The target is a bacterial RNA-binding protein.

Target sequence (residues carry no prefix): MTQDQTPARPAPADVIDLQDYLKLAGLVDTGGEAKYLIQSGEVRLNGEVETRRRKKIQRGDRVKLDGQEHVVDF

Starting antibody Fv (heavy chain H: and light chain L:, each numbered sequentially): VH: QVQLVQSGAEVKKPGSSVKVSCKASGYDFIYSLTNWVRQAPGQGLEYLGIINPYVNVVNYNEKFKGRVTITADKSTSTAYMELSSLRSEDTAVYYCARTPDPLIYDGRGMDVWGQGTMVTVSS VL: DVVMTQSPLSLPVTLGQPASISCRSSQSFGEEISKLILYWFQQRPGQSPRRLIYQASIRASGVPDRFSGSGSGTDFTLKISRVEAEDVGVYYCMQKFKGRRTFGQGTKLEIK

Backbone model:
Amino acid sequence: MTQDQTPARPAPADVIDLQDYLKLAGLVDTGGEAKYLIQSGEVRLNGEVETRRRKKIQRGDRVKLDGQEHVVDF
Amino acid sequence: QVQLVQSGAEVKKPGSSVKVSCKASGYDFIYSLTNWVRQAPGQGLEYLGIINPYVNVVNYNEKFKGRVTITADKSTSTAYMELSSLRSEDTAVYYCARTPDPLIYDGRGMDVWGQGTMVTVSS
Amino acid sequence: DVVMTQSPLSLPVTLGQPASISCRSSQSFGEEISKLILYWFQQRPGQSPRRLIYQASIRASGVPDRFSGSGSGTDFTLKISRVEAEDVGVYYCMQKFKGRRTFGQGTKLEIK
């Protein structure tokens, strides 16, 4: 059995955590920023305030922050 | 080893478009973000937008939304910025800059910059 | 609609002397968040910008320890303990919050 070096992460296509989406979308730089914005009620998911950092999101979901809406398209 | 190499200088007429390329090497382009920033002659830095090709997300500076288009070609590890309806005020050096994989590196944006592309808009 | 204001805009300094550059945000984000979102960049003449400081006070790799960043809330400072000839250039702060990125106007450091 040979283990190749695989530094690239696998590409999970189905769902990701809301906190990770904010980082991947360039809306936050750090996990602390993501935690703060989500837990303080600044983020809306599909029209509703979402306070759970690990809420799973998927293609077609709408994430709203600071008056701007982003349609998830991974 | 980590490097961003941009396309060459361009001279454009008002009303036209320009597309600047930014080729990445020495890192995993798909999992990093690419920022675009411009600098008019003798002026400061102005942010344009960012792309993550892994999740296909683009976020624009609202000032330029509708005129700027940011895309990426994963097969060539190249990001692009296209600015349309050019005006003389768009004369600037355009830079790309990397944010390394944000799921691995916390708060480390814009760590590597391209050499810049001069775009001159004149009649 | 955040404005980042730098002071001074022009900073002539004698070689070997300290330099201090101020950056002020028009909007408060609280003490903890404000540090996470503040960067400093250096642009030497004819060169691309270079990241000096991230998260208000953390030096980027390869940045000499004579550079230090501090501050929180709306007020941030970049200090150079002993200016060297290679430090000539323009220094920019930048704030990143909720996907928005705003640069200060820049501070031009010159050797007098």

All structures and binding effects here are computed predictions, and none has been tested by experiment.

## Variant 1

What do L:isoleucine 33 to aspartate, L:lysine 98 to tryptophan and L:arginine 100 to tyrosine do to the strength of the complex?

Result: They are predicted to weaken it, so the start remains the running best. L:Trp98 loses the lysine's salt bridge to Glu42, and L:Tyr100 reduces a salt bridge with Asp66 to a hydrogen bond. L:Asp33 still meets Tyr36, but a carboxylate probably suits that ring less than a hydrocarbon does. Any of these edits could be responsible.

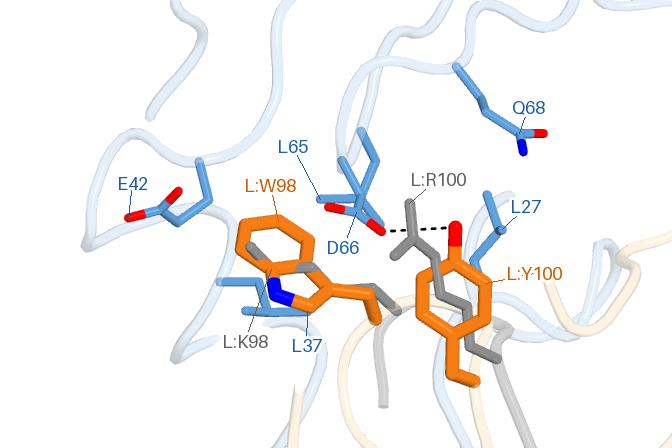
L:lysine 98 to tryptophan and L:arginine 100 to tyrosine near Leu37, Glu42 and Asp66, with old side chains gray, new ones orange and target residues blue. Here and below, any dashes link polar atoms that lie close in one sampled model; the discussion ignores those that don't recur across predictions.

## Variant 2

Is H:isoleucine 104 to glutamine expected to be affinity-enhancing or affinity-reducing?

Result: Expected to be neither, and it is not kept. In CDR-H3, the isoleucine only grazes Arg9, whereas glutamine rests against Ala8 and hydrogen-bonds to its backbone. That bond may merely replace one to water.

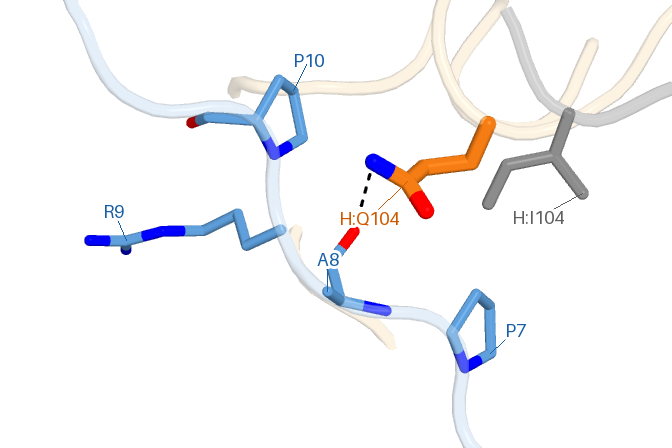
H:isoleucine 104 to glutamine beside Ala8 and Arg9.

## Variant 3

How is the thermodynamic favourability of binding affected by H:leucine 33 to asparagine?

Result: It is predicted to go up, making this the running best. The CDR-H1 leucine hardly reaches Lys23, Leu24 and Gly26, while asparagine hydrogen-bonds to the Leu24 backbone. A small amide seems a better match for this accessible main chain. Nearby, H:Tyr54 takes over contact with Phe74 as H:Val55 settles against Tyr21 and Ala25.

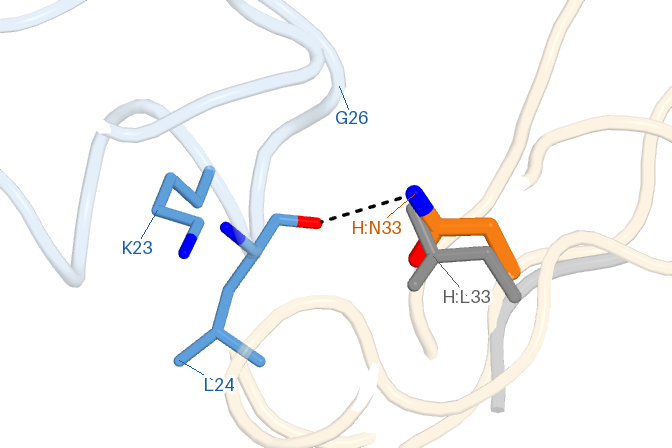
H:leucine 33 to asparagine with Lys23, Leu24 and Gly26.

## Variant 4

Should we expect H:valine 57 to leucine and L:isoleucine 33 to asparagine to leave binding intact, or change it?

Result: Expect a change for the worse; both are dropped. In CDR-H2, H:Leu57 keeps Ala25 and reaches His70, while L:Asn33 in CDR-L1 stays against Tyr36. These contacts do not explain the decline, though leucine may fit awkwardly or the amide may suit the ring poorly.

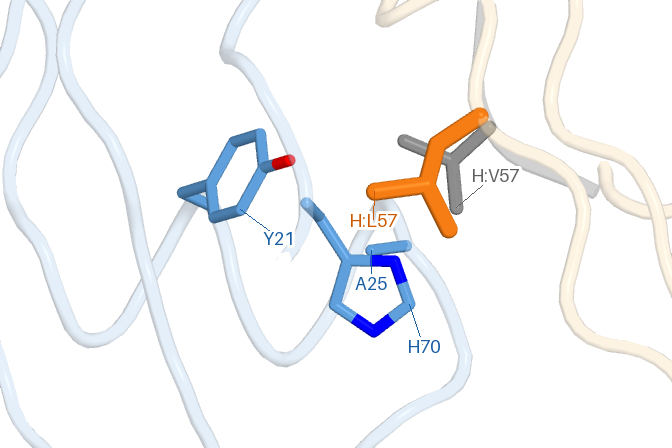
H:valine 57 to leucine among Tyr21, Ala25 and His70.

## Variant 5

Do L:tyrosine 39 to lysine and L:arginine 101 to tyrosine impair binding to the target?

Result: No; predicted binding is left intact, and the running best stands. L:Lys39 turns a hydrogen bond with Asp29 into a salt bridge, while L:Tyr101 gives up the arginine's bridge to Asp29 and its bond to the Gly26 backbone. One positive partner for Asp29 may be substituting for another.

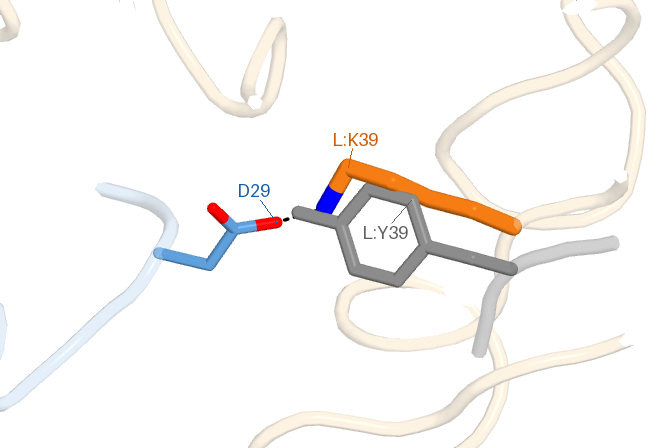
L:tyrosine 39 to lysine beside Asp29.

## Variant 6

What do H:asparagine 59 to histidine, L:lysine 98 to asparagine and L:arginine 100 to tyrosine do to the strength of the complex?

Result: Nothing notable is predicted, and none is kept. H:His59 retains the bond to the Ala25 backbone and adds contact with Leu27, while CDR-L3 loses its salt bridges to Glu42 and Asp66. Either those bridges contribute little or the histidine compensates, so their loss alone may not explain variant 1.

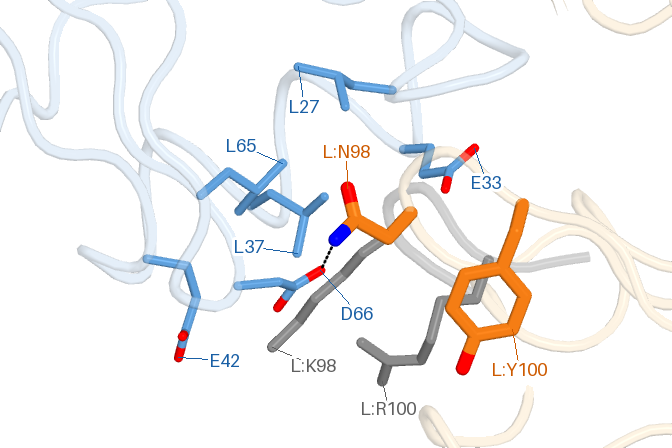
L:lysine 98 to asparagine and L:arginine 100 to tyrosine near Leu37, Glu42 and Asp66.

## Variant 7

Are H:asparagine 52 to glycine and L:glycine 30 to proline expected to enhance or reduce affinity?

Result: Expected to enhance it, and both enter the running best. L:Pro30 lies against Tyr36, where glycine made no lasting contact. H:Gly52 surrenders a hydrogen bond to the Leu24 backbone, but H:Asn33 and H:Asn56 gain bonds to the backbones of Lys23 and Asp73, respectively. Proline may offer a rigid nonpolar surface, and glycine may let its neighbours settle; their shares cannot be separated.

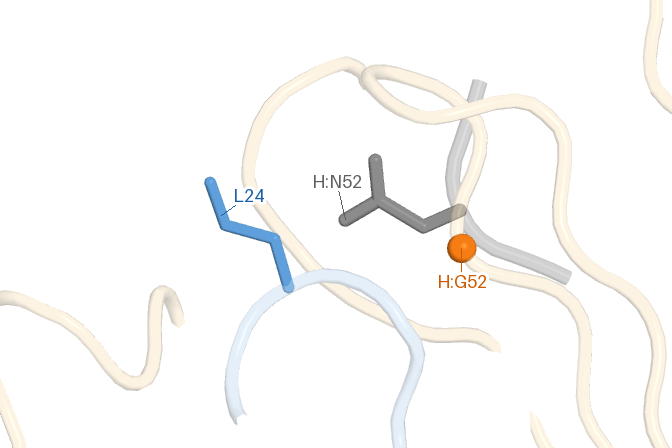
H:asparagine 52 to glycine next to Leu24.

## Variant 8

How is the favourability of binding affected by H:aspartate 101 to tyrosine, H:aspartate 106 to glutamine and L:lysine 96 to arginine?

Result: It is computed to be essentially unaffected, so the edits are set aside. H:Gln106 loses the salt bridge to Lys23 but holds Thr30 and the Gly31 backbone. H:Tyr101 now leans on Pro7 and Leu24, and L:Arg96 pairs with Asp29 as well as Glu33, although it releases the Leu27 backbone. Gains and losses plausibly cancel.

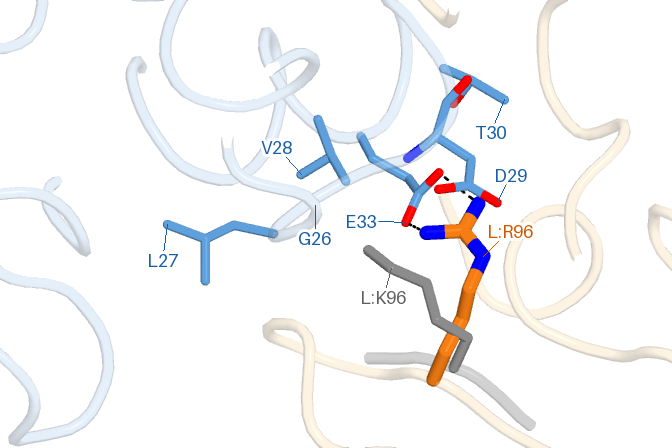
L:lysine 96 to arginine near Leu27, Asp29 and Glu33.

## Variant 9

Should we expect H:valine 55 to tyrosine, H:valine 57 to leucine and H:aspartate 106 to tyrosine to leave binding intact, or change it?

Result: Expect a large change for the worse; the running best stays. H:Tyr55 reaches Pro12 and Phe74, H:Leu57 spreads over Tyr21, Leu24 and Ala25, and neighbouring H:Tyr54 loses Leu24 and Phe74, which suggests crowding in CDR-H2. H:Tyr106 also forfeits both the Lys23 salt bridge and the Gly31 backbone bond, so the damage could come from either loop.

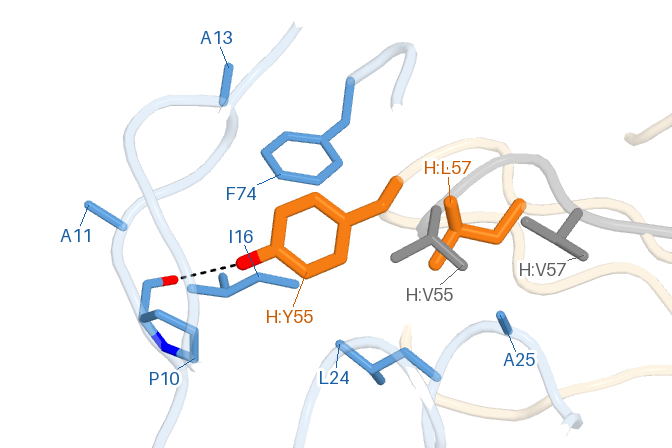
H:valine 55 to tyrosine and H:valine 57 to leucine near Leu24, Ala25 and Phe74.

## Variant 10

Does H:tyrosine 54 to isoleucine impair binding?

Result: No; modelled binding is about the same, and the tyrosine stays. Isoleucine keeps Leu24 and exchanges Phe74 for Pro12, while H:Tyr31 picks up Pro12 and the Pro10 backbone. This nonpolar patch apparently accepts an aliphatic side chain as readily as a ring.

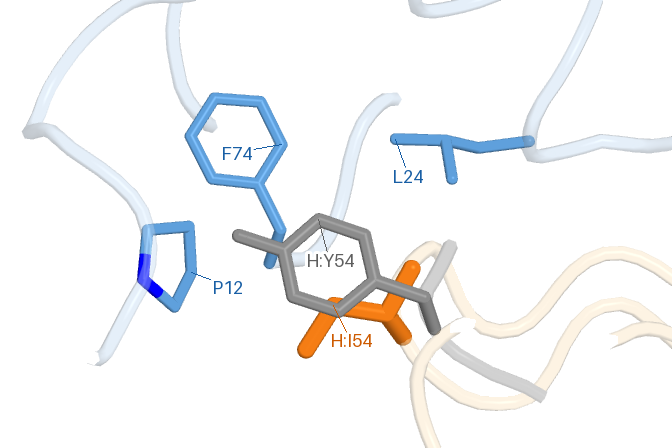
H:tyrosine 54 to isoleucine among Pro12, Leu24 and Phe74.

## Variant 11

What do L:lysine 98 to asparagine and L:glycine 99 to methionine do to the strength of the complex?

Result: Nothing notable in the prediction, and neither is carried forward. L:Asn98 lets go of Leu37, Glu42 and Asp66 but bonds to Glu33 through its own backbone. L:Met99 replaces a main-chain hydrogen bond to Leu27 with packing against Leu27 and Asp66. CDR-L3 seems to have alternative arrangements of similar worth.

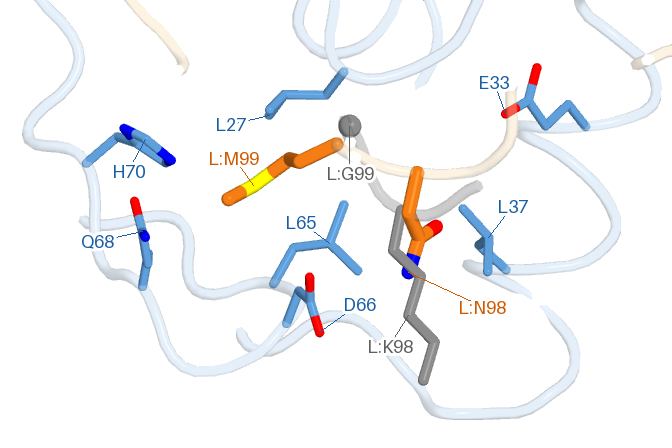
L:lysine 98 to asparagine and L:glycine 99 to methionine near Leu27, Glu33, Leu37 and Asp66.

## Variant 12

Are H:isoleucine 30 to threonine, H:valine 57 to threonine and L:lysine 96 to serine expected to be affinity-enhancing or affinity-reducing?

Result: Expected to be enhancing, and this becomes the running best. H:Thr57 keeps valine's branched shape and its contacts with Ala25 and His70, while adding a hydrogen bond to Tyr21. That is a plausible source of the gain, though it is not isolated. L:Ser96 largely withdraws from Leu27, Val28, Asp29 and Glu33, and H:Thr30, like the isoleucine, has no persistent contact with the target.

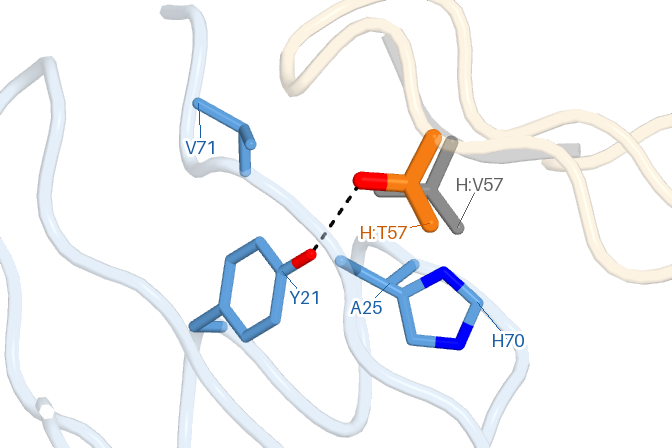
H:valine 57 to threonine with Tyr21, Ala25 and His70.

## Variant 13

How is the thermodynamic favourability of binding affected by H:valine 58 to isoleucine?

Result: It is predicted to be unaffected, so valine remains. Either side chain only brushes His70, and the extra carbon presumably has nothing to engage.

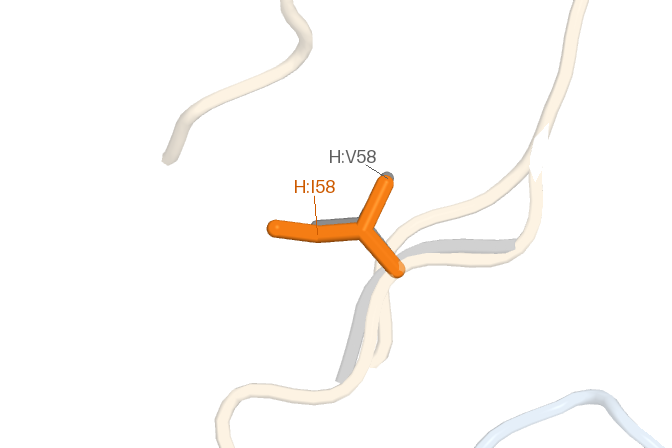
H:valine 58 to isoleucine, with no target residue close enough to be drawn.

## Variant 14

Should we expect H:tyrosine 31 to aspartate, H:asparagine 59 to glutamate and L:isoleucine 33 to methionine to leave binding intact, or change it?

Result: Expect it to stay intact; the running best is unchanged. H:Asp31 adds a salt bridge to Arg9, H:Glu59 hydrogen-bonds to His70, and L:Met33 preserves contact with Tyr36. The cost of stripping water from the new carboxylates may offset their bonds.

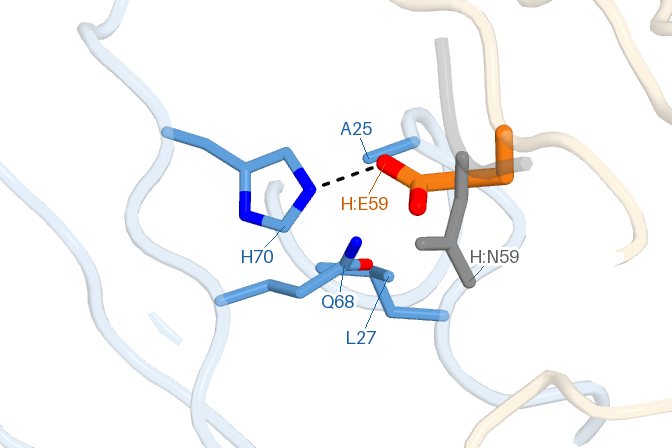
H:asparagine 59 to glutamate near Leu27 and His70.

## Variant 15

Does L:arginine 100 to histidine impair binding to the target?

Result: No; computed binding is left intact, and arginine is retained. Histidine offers Asp66 a hydrogen bond in place of the arginine's salt bridge, packing and backbone bond. As in variant 6, this charge pair appears dispensable.

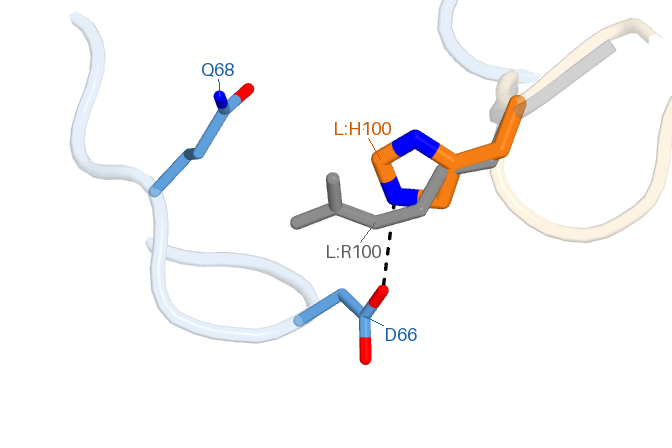
L:arginine 100 to histidine beside Asp66 and Gln68.

## Variant 16

What do L:glutamate 32 to aspartate and L:isoleucine 33 to threonine do to the strength of the complex?

Result: Nothing notable is predicted, and neither is adopted. The shorter L:Asp32 loses Tyr36, but L:Thr33 stays against it, and L:Ser96 gains a hydrogen bond to Asp29. Threonine's methyl group may supply nonpolar surface that aspartate and asparagine lack here.

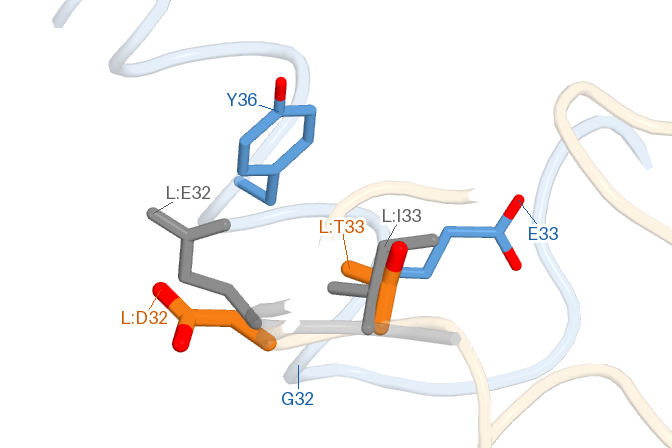
L:glutamate 32 to aspartate and L:isoleucine 33 to threonine near Gly32, Glu33 and Tyr36.

## Variant 17

Is L:phenylalanine 97 to tyrosine expected to enhance or reduce affinity?

Result: Expected to do neither, so phenylalanine stays. It rests on Leu37, whereas tyrosine only skims Leu37 and Glu33. The Leu37 contact comes and goes across variants and probably contributes little.

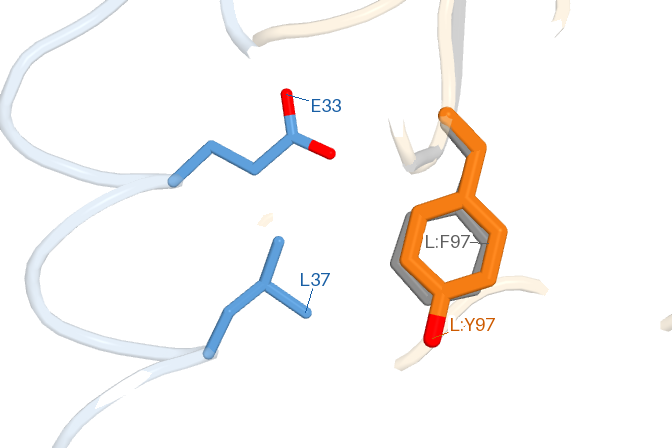
L:phenylalanine 97 to tyrosine beside Glu33 and Leu37.

## What does this target want from a binder?

The best design overall is variant 12, predicted to bind far better than the start. It carries H:Thr30, H:Asn33, H:Gly52, H:Thr57, L:Pro30 and L:Ser96.

Final sequence: VH: QVQLVQSGAEVKKPGSSVKVSCKASGYDFTYSNTNWVRQAPGQGLEYLGIIGPYVNTVNYNEKFKGRVTITADKSTSTAYMELSSLRSEDTAVYYCARTPDPLIYDGRGMDVWGQGTMVTVSS VL: DVVMTQSPLSLPVTLGQPASISCRSSQSFPEEISKLILYWFQQRPGQSPRRLIYQASIRASGVPDRFSGSGSGTDFTLKISRVEAEDVGVYYCMQSFKGRRTFGQGTKLEIK

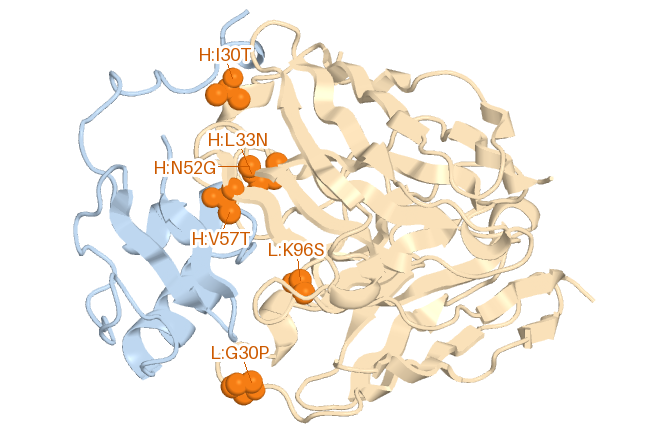
The whole final complex, with the target pale blue, the binder pale orange and side chains that differ from the start as orange spheres.

The predictions favor compact residues around the target's Tyr21 to Ala25 stretch. The clearest case is H:Asn33, a small amide that bonds to target backbone and helps as a lone edit. H:Val55 and a hydrophobic residue such as H:Tyr54 cover Leu24, while H:Gly52 and the hydroxyl-bearing H:Thr57 are favored within combined edits.

In CDR-H3, H:Pro102 and H:Leu103 supply nonpolar contact with Lys23 and Leu24, and H:Gly107 bonds to the Asp29 backbone. H:Asp106 engages Lys23 and the Gly31 backbone, with polar glutamine tolerated in combination. On the light-chain side, the models favor nonpolar surface against Tyr36, as L:Pro30 and L:Ile33 provide. L:Lys98, L:Arg100 and L:Arg101 meet the acidic Glu42, Asp66 and Asp29, but their salt bridges appear replaceable, and extra polar bonds do not reliably help.

The predictions disfavor combinations that enlarge H:Val55, put leucine in place of H:Thr57, swap L:Ile33 for aspartate or asparagine, or replace H:Asp106 or L:Lys98 with a large aromatic residue, although none of these edits is assessed alone.